The surface this antibody Fv covers on a Clostridium single-stranded DNA-binding protein is built from a helix, neighbouring strands and a few loop residues. It mixes exposed aromatic rings with many charged side chains.

Target sequence: MNRVMLIGRLTKDAELKQIEDRDVSLLRFVIAVNRYYNKENSKTDYIPIVVWGRHAEAIHKYMKKGKLISVVGRIQARNYEDKNGNKKYGIEIVSNEIKFLDPKKIDKVVSN

Starting Fv: VH: EVTLKESGPALVKPTQTLTLTCTFSGFSLSITGFEAGWIRQPPGKALEWLANIYWDDDKYYNPSLKNRLTISKDTSKNQVVLTMTNMDPVDTATYYCARLFSPKNQVWGQGTMVTVSS VL: DIQMTQSPSSLSASVGDRVTITCLASEDIEVFLAWYQQKPGKAPKLLIYAVDDLRSGVPSRFSGSGSGTDYTLTISSLQPEDFATYYCQQDLLRLETFGGGTKVEIK

The two are predicted to dock like this:
């Protein structure tokens, strides 16, 4: 079983990227997830998230810095070698379930 | 150029299992971000979504039909397959497959008419 | 289980008229709303996704709007080629529901 459930705020505006040779879109972004400590010892985890395909295209214009979202997905290893042959190891959350948790009040096209 | 073609029986008897195949030309099903699905339309009625399948083998089914539906893909044959059990005359419809992963490059098959009758 | 109530079920209009079609979702579908056009004997064609994003090649007379549960497709100046049935579709959490359709007839 591989399932992750997170609530956090975007650390910056997410940008839609398109893989030209496959004509598929993705969003990569980071959410700030607070750990429950007292105020003196508050800590934040920065969790990388990826969303693929038409769902990335649907949400990207609303994915602004500070937006509070819930994320459900799975952990995926992201391992590669850089141009110098150094191995890089990481994880990201592949999400198919994004919910916007901020109160919905729409006065204009621009929001956050 | 990408095309999709539905194939399967035009006539099915009640209680039988329907198997439909969607064959992709000009596109590989192994691409990360891939998404395809099946939609049906009874004569003169609205569209009804059946199932979607993703590159990572995630599957989503219409909740009212999910115990009758199985979707799968065969990347070696470039095919997406839908199986629907216990067919009934109310399941008579045109069945479409579609490539859904990109709004600007969404592609539908021409549809195949399936009649369920004794 | 999200229901999409589309209205009207049919309408007649003259070339040049402004046409408005509405969809009501049974719950908040956020941004996961699309509009399709279907002509007789053909597969549906995506017009609008993510509420208001026009698919490339779709004429600018088509527009989408709405939020929460209430959504609208507008054709600002109806053309003869717009004779078709129109469907809204939601896909919140990757489960899909189509509206009942709106048949647009040109007088």
């Amino acid at each position: 079983m591989n399932r992750v459930m997170l609530i956090g705020r975007l650390t910056k505006d997410a940008e839609l990227k398109q893989i030209e040779d496959r004509d598929v879109s993705l969003l990569r972004f980071v959410i700030a997830v607070n750990r429950y400590y007292n105020k003196e010892n508050s800590k934040t985890d920065y969790i990388p998230i990826v969303v693929w395909g038409r769902h990335a295209e649907a949400i990207h214009k609303y994915m602004k810095k500070g937006k509070l979202i819930s994320v459900v997905g799975r952990i995926q290893a992201r391992n590669y070698e850089d141009k110098n042959g150094n191995k890089k190891y990481g994880i990201e959350i592949v999400s198919n379930e994004i919910k916007f948790l901020d109160p919905k009040k729409i006065d204009k096209v621009v929001s956050n | 150029e990408v095309t999709l073609k539905e194939s399967g029986p035009a006539l099915v008897k009640p209680t039988q299992t329907l198997t439909l195949t969607c064959t992709f030309s000009g596109f590989s099903l192994s691409i990360t971000g891939f998404e395809a699905g099946w939609i049906r339309q009874p004569p003169g009625k609205a569209l009804e979504w059946l199932a979607n399948i993703y590159w990572d083998d995630d599957k989503y089914y219409n909740p009212s039909l999910k115990n009758r539906l199985t979707i799968s893909k065969d990347t070696s044959k470039n095919q997406v397959v839908l199986t629907m059990t216990n067919m009934d005359p109310v399941d008579t419809a045109t069945y479409y497959c579609a490539r859904l992963f990109s709004p600007k490059n969404q592609v539908w098959g021409q549809g195949t008419m399936v009649t369920v009758s004794s | 289980d999200i229901q999409m109530t589309q209205s009207p079920s049919s309408l007649s209009a003259s070339v040049g008229d402004r046409v408005t079609i509405t969809c009501l979702a049974s719950e908040d579908i956020e941004v996961f709303l699309a509009w399709y056009q279907q002509k007789p004997g053909k597969a549906p064609k995506l017009l609008i996704y993510a509420v208001d994003d026009l698919r490339s090649g779709v004429p600018s007379r088509f527009s989408g709007s709405g939020s929460g549960t209430d959504y609208t497709l507008t054709i600002s100046s109806l053309q003869p080629e717009d004779f078709a049935t129109y469907y809204c579709q939601q896909d919140l959490l990757r489960l899909e529901t189509f509206g009942g359709g709106t048949k647009v007839e040109i007088k």

Nothing here is measured: the structures and the effects on binding all come from a model. Numbering runs sequentially along each chain. Binder residues carry VH or VL, and all others belong to the target. Each mutant is made from, and compared with, the baseline, meaning the best design so far.

VL R94L is flagged for a large predicted loss of affinity. In CDR-L3, VL Arg94 lies against target His55 and Asn96 and hydrogen-bonds to the latter. Leucine is shorter and its side chain cannot make that bond, which may be the cause, but the mutant cannot be placed reliably on the target.

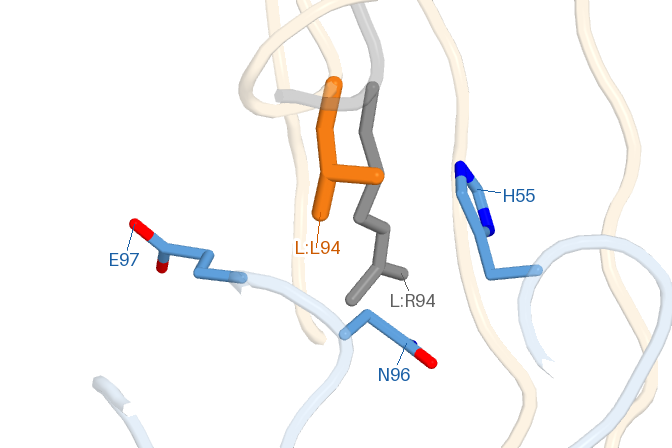
VL R94L near target His55, Asn96 and Glu97, with the old side chain gray, the new one orange and target residues blue. Throughout, dashed lines are the polar contacts of just the one model drawn; only those that persist from model to model count as bonds in the text.

For the variant with VH Y54S/D56Q and VL V31L, computed affinity declines. In CDR-H2, VH Ser54 gives up the tyrosine's glancing contact with Arg54 and His55, while VH Gln56 loses the salt bridge to Arg74, which passes to VH Asp58. VL Leu31 meets Tyr62 as the valine does. The loss cannot be assigned to any one substitution.

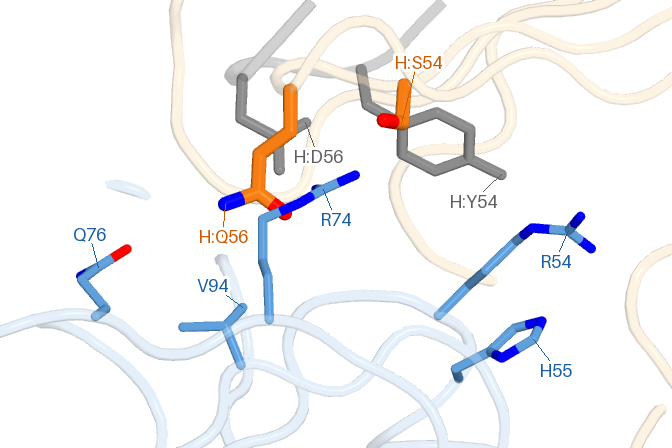
VH Y54S/D56Q with target Arg54, His55, Arg74, Gln76 and Val94.

Carrying VH I31L/D56Q and VL D52N, the binder is expected to attach about as firmly as the baseline. VH Leu31 still rests on Arg22, and VL Asn52 replaces a salt bridge to Lys61 with a hydrogen bond. VH Gln56 stays against Arg74, and VH Asp58 again supplies the salt bridge. Each of these target residues keeps a suitable partner, which may explain the tolerance.

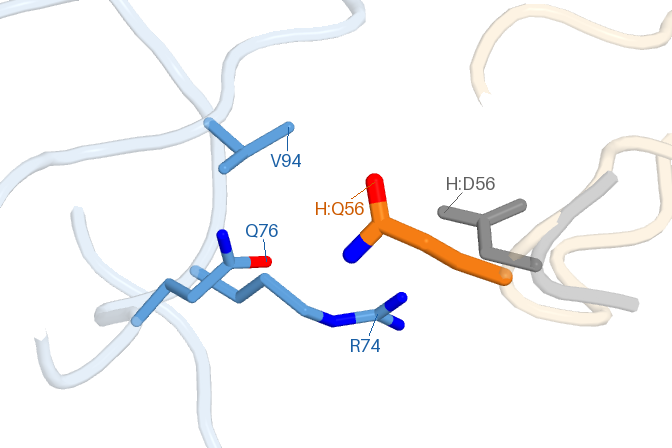
VH D56Q with target Arg74, Gln76 and Val94.

As for VH L100Y, modelled binding ends up about where it was. Either side chain at this CDR-H3 position lies against Arg54. Hydrogen bonds to His55 and Asn96 appear elsewhere, but VH Phe101 loses its backbone bond to Arg54 and some nearby packing goes, so gains and losses may cancel.

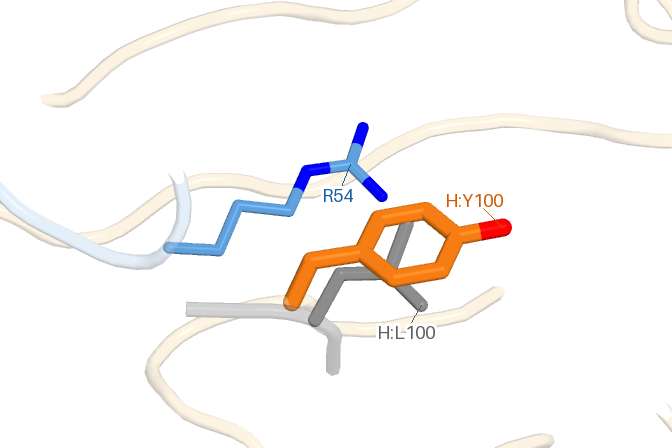
VH L100Y beside target Arg54.

Engineered into the baseline, VH D56P preserves predicted binding. Proline keeps contact with Arg74 without offering a charge, and VH Asp58 takes over the salt bridge. VH Tyr54 and VH Tyr60 add hydrogen bonds to the Trp52 backbone and to Asn96, respectively. The acid at VH position 56 thus seems dispensable when another is close by.

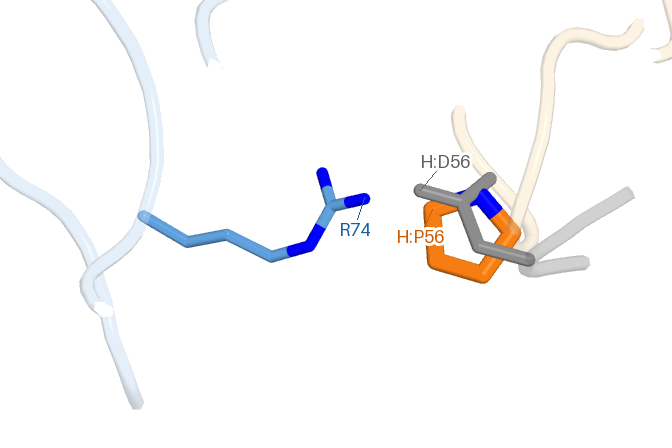
VH D56P beside target Arg74.

VH F101W/P103R with VL E96Y is flagged for a steep drop in predicted affinity. In the baseline, VH Phe101 touches Val24 and bonds backbone to backbone with Arg54, VH Pro103 rests on Arg54 and Glu57, and VL Glu96 forms a salt bridge with Arg54. The mutant yields no dependable complex. Removing an acid while adding a positive charge near that arginine is plausibly unfavourable, though the substitutions are not separated.

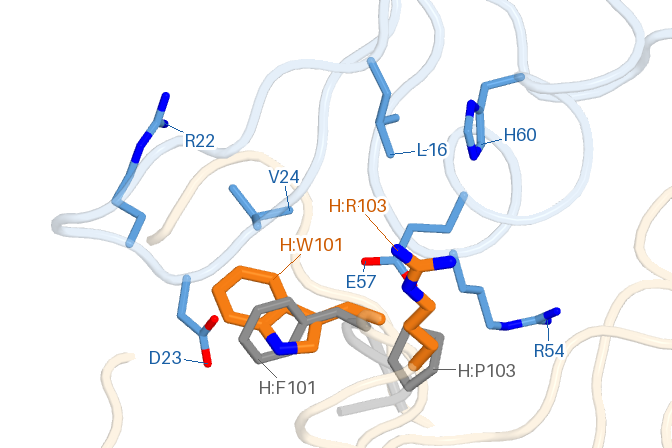
VH F101W/P103R with target residues including Val24, Arg54 and Glu57.

For the variant with VH E35W/W55R and VL L93D, computed affinity falls sharply. It removes the salt bridge from VH Glu35 to Arg54, the VH Trp55 ring that covers target Trp52 and Val94, and the VL Leu93 side chain lying along Glu97 and Lys99. Its binding geometry is uncertain, and any of these drastic changes in size or charge could be responsible.

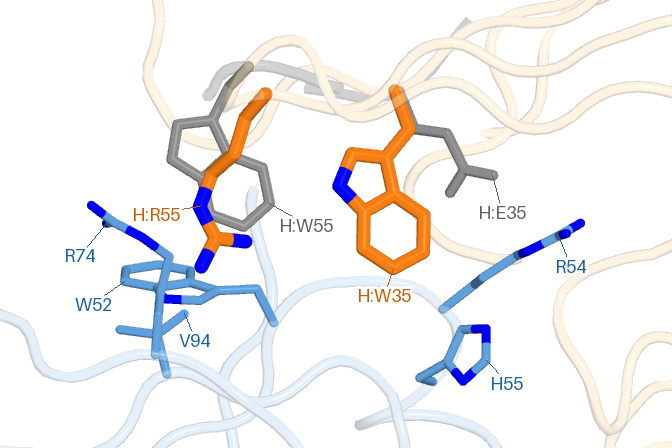
VH E35W/W55R with target Trp52, Arg54, His55, Arg74 and Val94.

Carrying VL A50D, the binder is predicted to hold on far less firmly. VL Ala50, in CDR-L2, sits against Ala58 of the target helix, and its backbone hydrogen-bonds to Lys61. No trustworthy arrangement emerges for the mutant. A likely reading is that a space suited to a methyl group cannot take a carboxylate, which is larger and costly to strip of water.

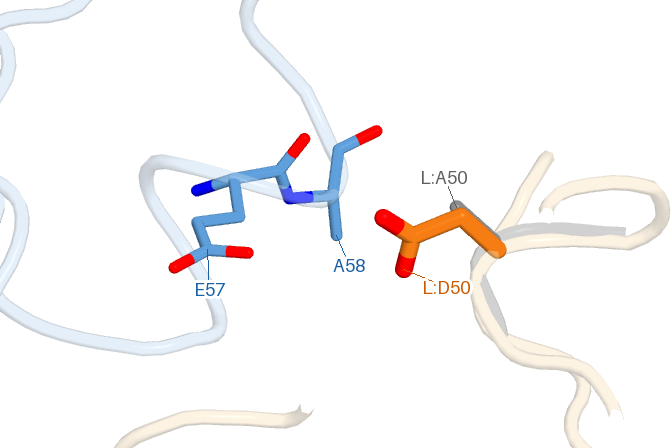
VL A50D beside target Glu57 and Ala58.

As for VL L92F, the Fv binds better in the model, and this mutant becomes the baseline. VL Leu92 in CDR-L3 has no consistent target contact, whereas phenylalanine reaches Lys99. A lysine has a long hydrocarbon stem, and laying a ring against it probably adds useful buried surface. Meanwhile, VH Tyr60 replaces VH Asp58 as a hydrogen-bond partner of Asn96.

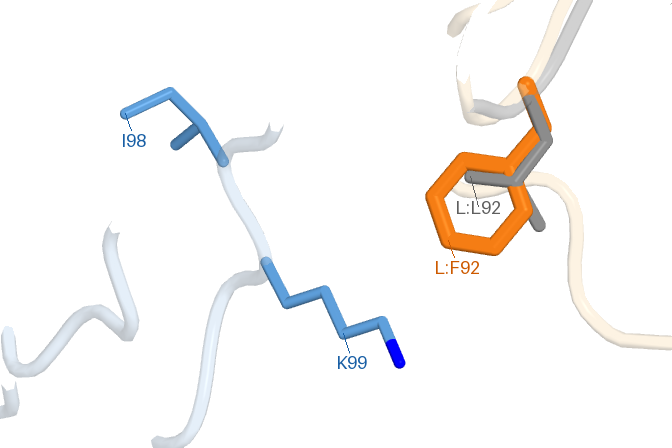
VL L92F beside target Ile98 and Lys99.

Introduced into this baseline, VH D56K loosens predicted binding. The aspartate pairs with Arg74, but lysine only grazes Arg74 and Gln76, and VH Trp55 loses contact with Val94. VH Asp58 picks up the salt bridge, as it does with glutamine or proline here. The trouble is therefore probably the added positive charge beside an arginine, more than the missing acid.

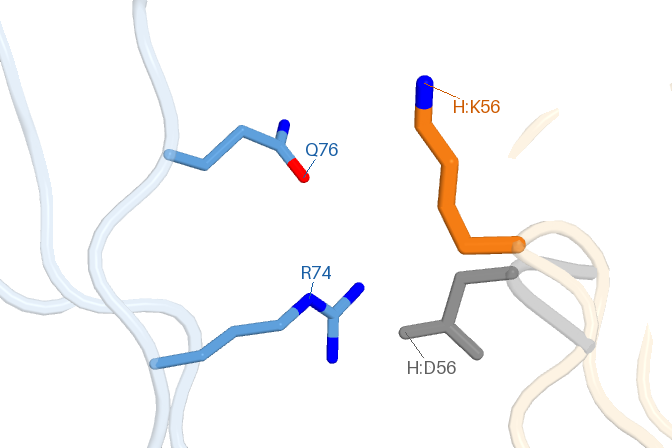
VH D56K beside target Arg74 and Gln76.

VL E30Q is flagged for a predicted affinity gain and is carried forward. In CDR-L1, both side chains lie against Lys99 and Phe100 and hydrogen-bond to the Phe100 backbone. Elsewhere, VH Leu100 gains a backbone bond to Arg54 and VL Phe32 loses contact with Ala58. These contacts do not clearly explain the gain, though a neutral amide may be easier to bury than a carboxylate.

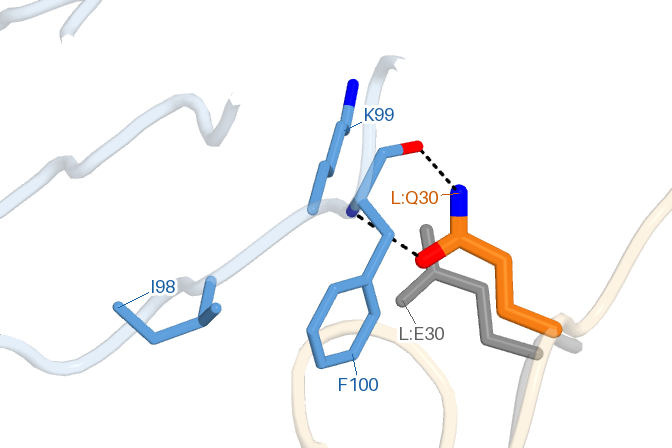
VL E30Q with target Ile98, Lys99 and Phe100.

For the VL L95K variant, computed affinity holds steady, and the baseline is unchanged. Neither residue at this CDR-L3 position engages the target consistently, which may be why the new charge matters little. A salt bridge appears between VH Arg99 and Asp23, while the VH Leu100 backbone bond to Arg54 disappears.

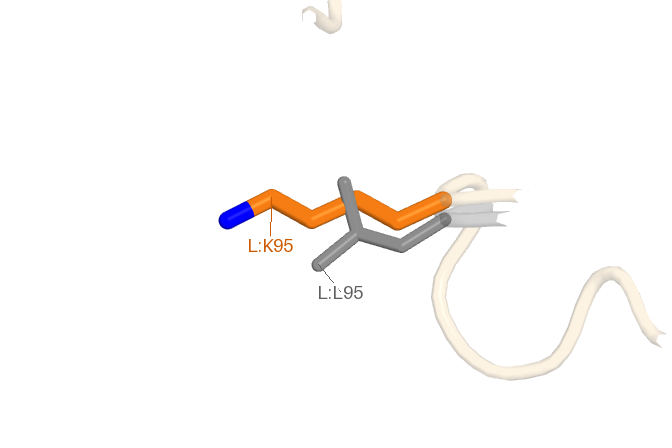
VL L95K, with no target residue near enough to be drawn.

Carrying VL Q30W, the binder is expected to attach much less firmly. Tryptophan touches Phe100 and target Lys104 but gives up the glutamine's contact with Lys99 and its bond to the Phe100 backbone. VL Arg94 also loses its bond to the Asn96 backbone. Since both glutamate and glutamine bond to Phe100, the site seems to suit a slender polar side chain.

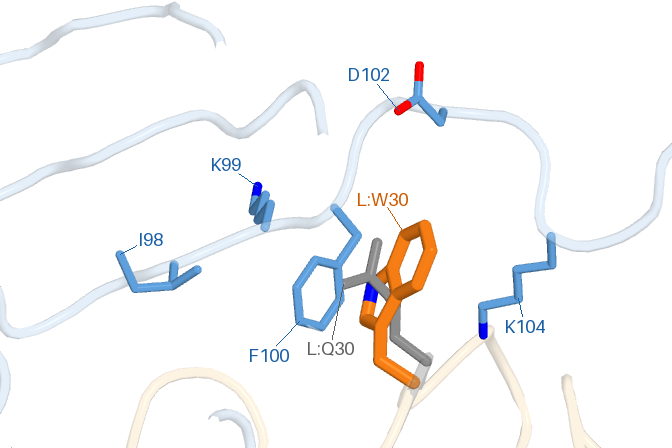
VL Q30W with target residues including Lys99, Phe100 and Lys104.

As for VH F101Q/P103A with VL L95K, predicted binding improves, and all three substitutions enter the baseline. VH Gln101 trades the ring's contact with Val24 for hydrogen bonds to the backbone of Arg22 and Asp23, keeping its own backbone bond to Arg54. VH Ala103 loses the proline's packing but bonds to Glu57 through its backbone, which now has the NH that proline lacks. VH Arg99 pairs with Asp23, and VH Phe27 meets Arg22. VL Lys95 still has no stable contact and is neutral alone, so the CDR-H3 pair probably supplies the gain, in unknown shares.

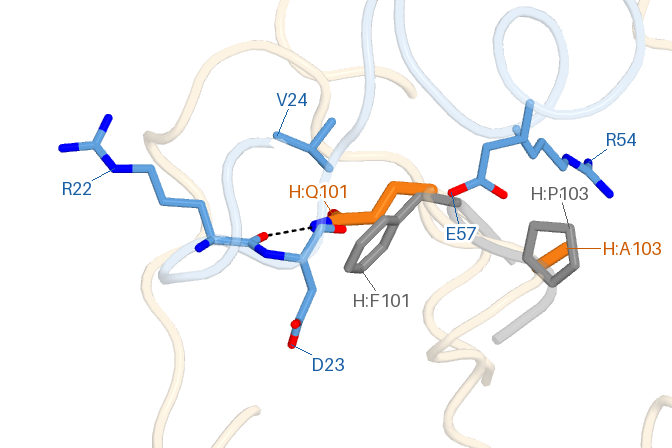
VH F101Q/P103A with target Arg22, Asp23, Val24, Arg54 and Glu57.

Built into the baseline, VH N52W with VL D91S/L93Y weakens modelled binding. VH Trp52 presses on Arg54, which the asparagine only brushes. However, VL Ser91 loses the aspartate's salt bridge to Arg54 and side-chain bond to His55, keeping just a backbone bond to the histidine. VL Tyr93 retains Glu97 but loses Lys99. The missing charge pair is a plausible cause, although it is not isolated.

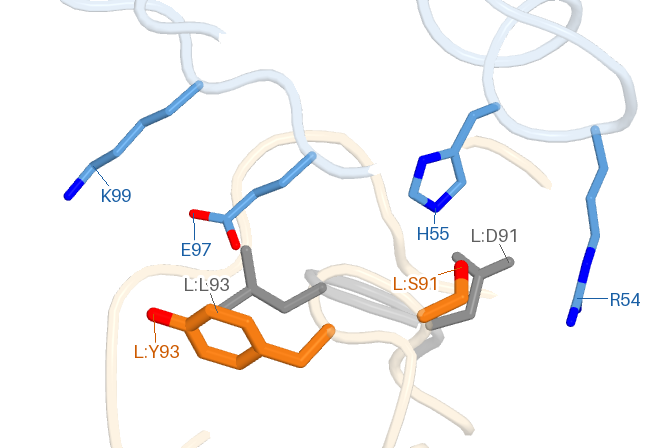
VL D91S/L93Y with target Arg54, His55, Glu97 and Lys99.

VL L93R is flagged as making little difference to predicted affinity. Arginine stays against Glu97, without forming a salt bridge, and leaves Lys99. Hydrogen bonds from VL Asp91 to His55 and from VL Arg94 to the Asn96 backbone also go. The contacts do not explain why these losses cost so little.

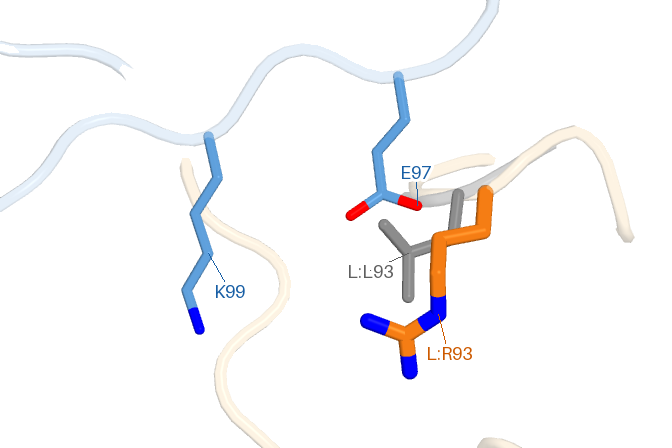
VL L93R beside target Glu97 and Lys99.

For the VH K104P variant, expected affinity stays about level. VH Lys104 in CDR-H3 leans on Glu57, which proline scarcely reaches. The lysine makes no salt bridge there, so its contact is probably worth little.

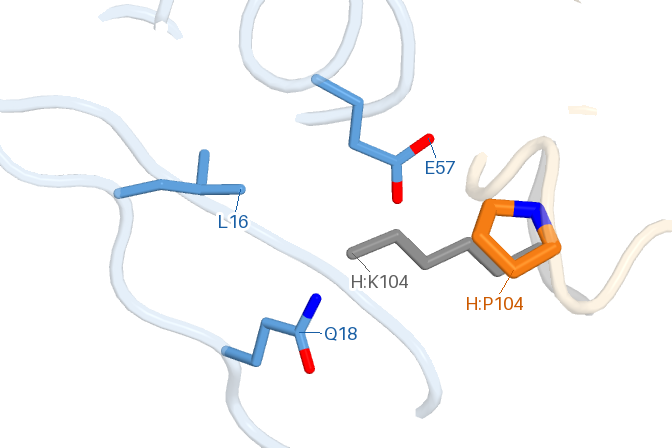
VH K104P with target Leu16, Gln18 and Glu57.

The best design overall carries VH F101Q/P103A and VL E30Q/L92F/L95K. It is predicted to bind far better than the starting Fv, with a confidently modelled interface.

Final Fv: VH: EVTLKESGPALVKPTQTLTLTCTFSGFSLSITGFEAGWIRQPPGKALEWLANIYWDDDKYYNPSLKNRLTISKDTSKNQVVLTMTNMDPVDTATYYCARLQSAKNQVWGQGTMVTVSS VL: DIQMTQSPSSLSASVGDRVTITCLASEDIQVFLAWYQQKPGKAPKLLIYAVDDLRSGVPSRFSGSGSGTDYTLTISSLQPEDFATYYCQQDFLRKETFGGGTKVEIK

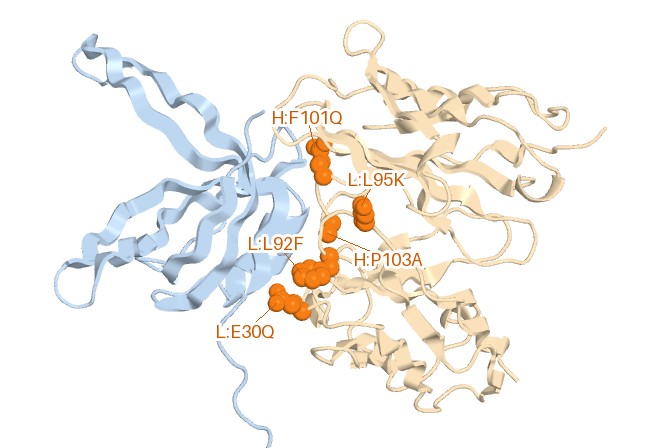
The final complex, with the target pale blue, the binder pale orange and the side chains that differ from the start as orange spheres.

The predictions favour a binder that surrounds target Arg54 with acids, here VH Glu35, VL Asp91 and VL Glu96, although each is only ever changed alongside other residues. Nonpolar contacts flank this centre: VH Trp55 on target Trp52 and Val94, and VL Phe32 and a small VL Ala50 on the helix. Along the strand from Asn96 to Phe100, they favour arginine at VL 94, an aromatic ring at VL 92 and glutamine at VL 30. In CDR-H3, they prefer the hydrogen-bonding combination of VH Gln101 and VH Ala103.

There is some latitude at VH 56, 100 and 104 and at VL 93 and 95. The changes to avoid, by these predictions, are a positive charge at VH 56 beside Arg74, an acid at VL 50, a bulky ring at VL 30, a shorter nonpolar residue at VL 94, and combinations that strip acidic partners from Arg54.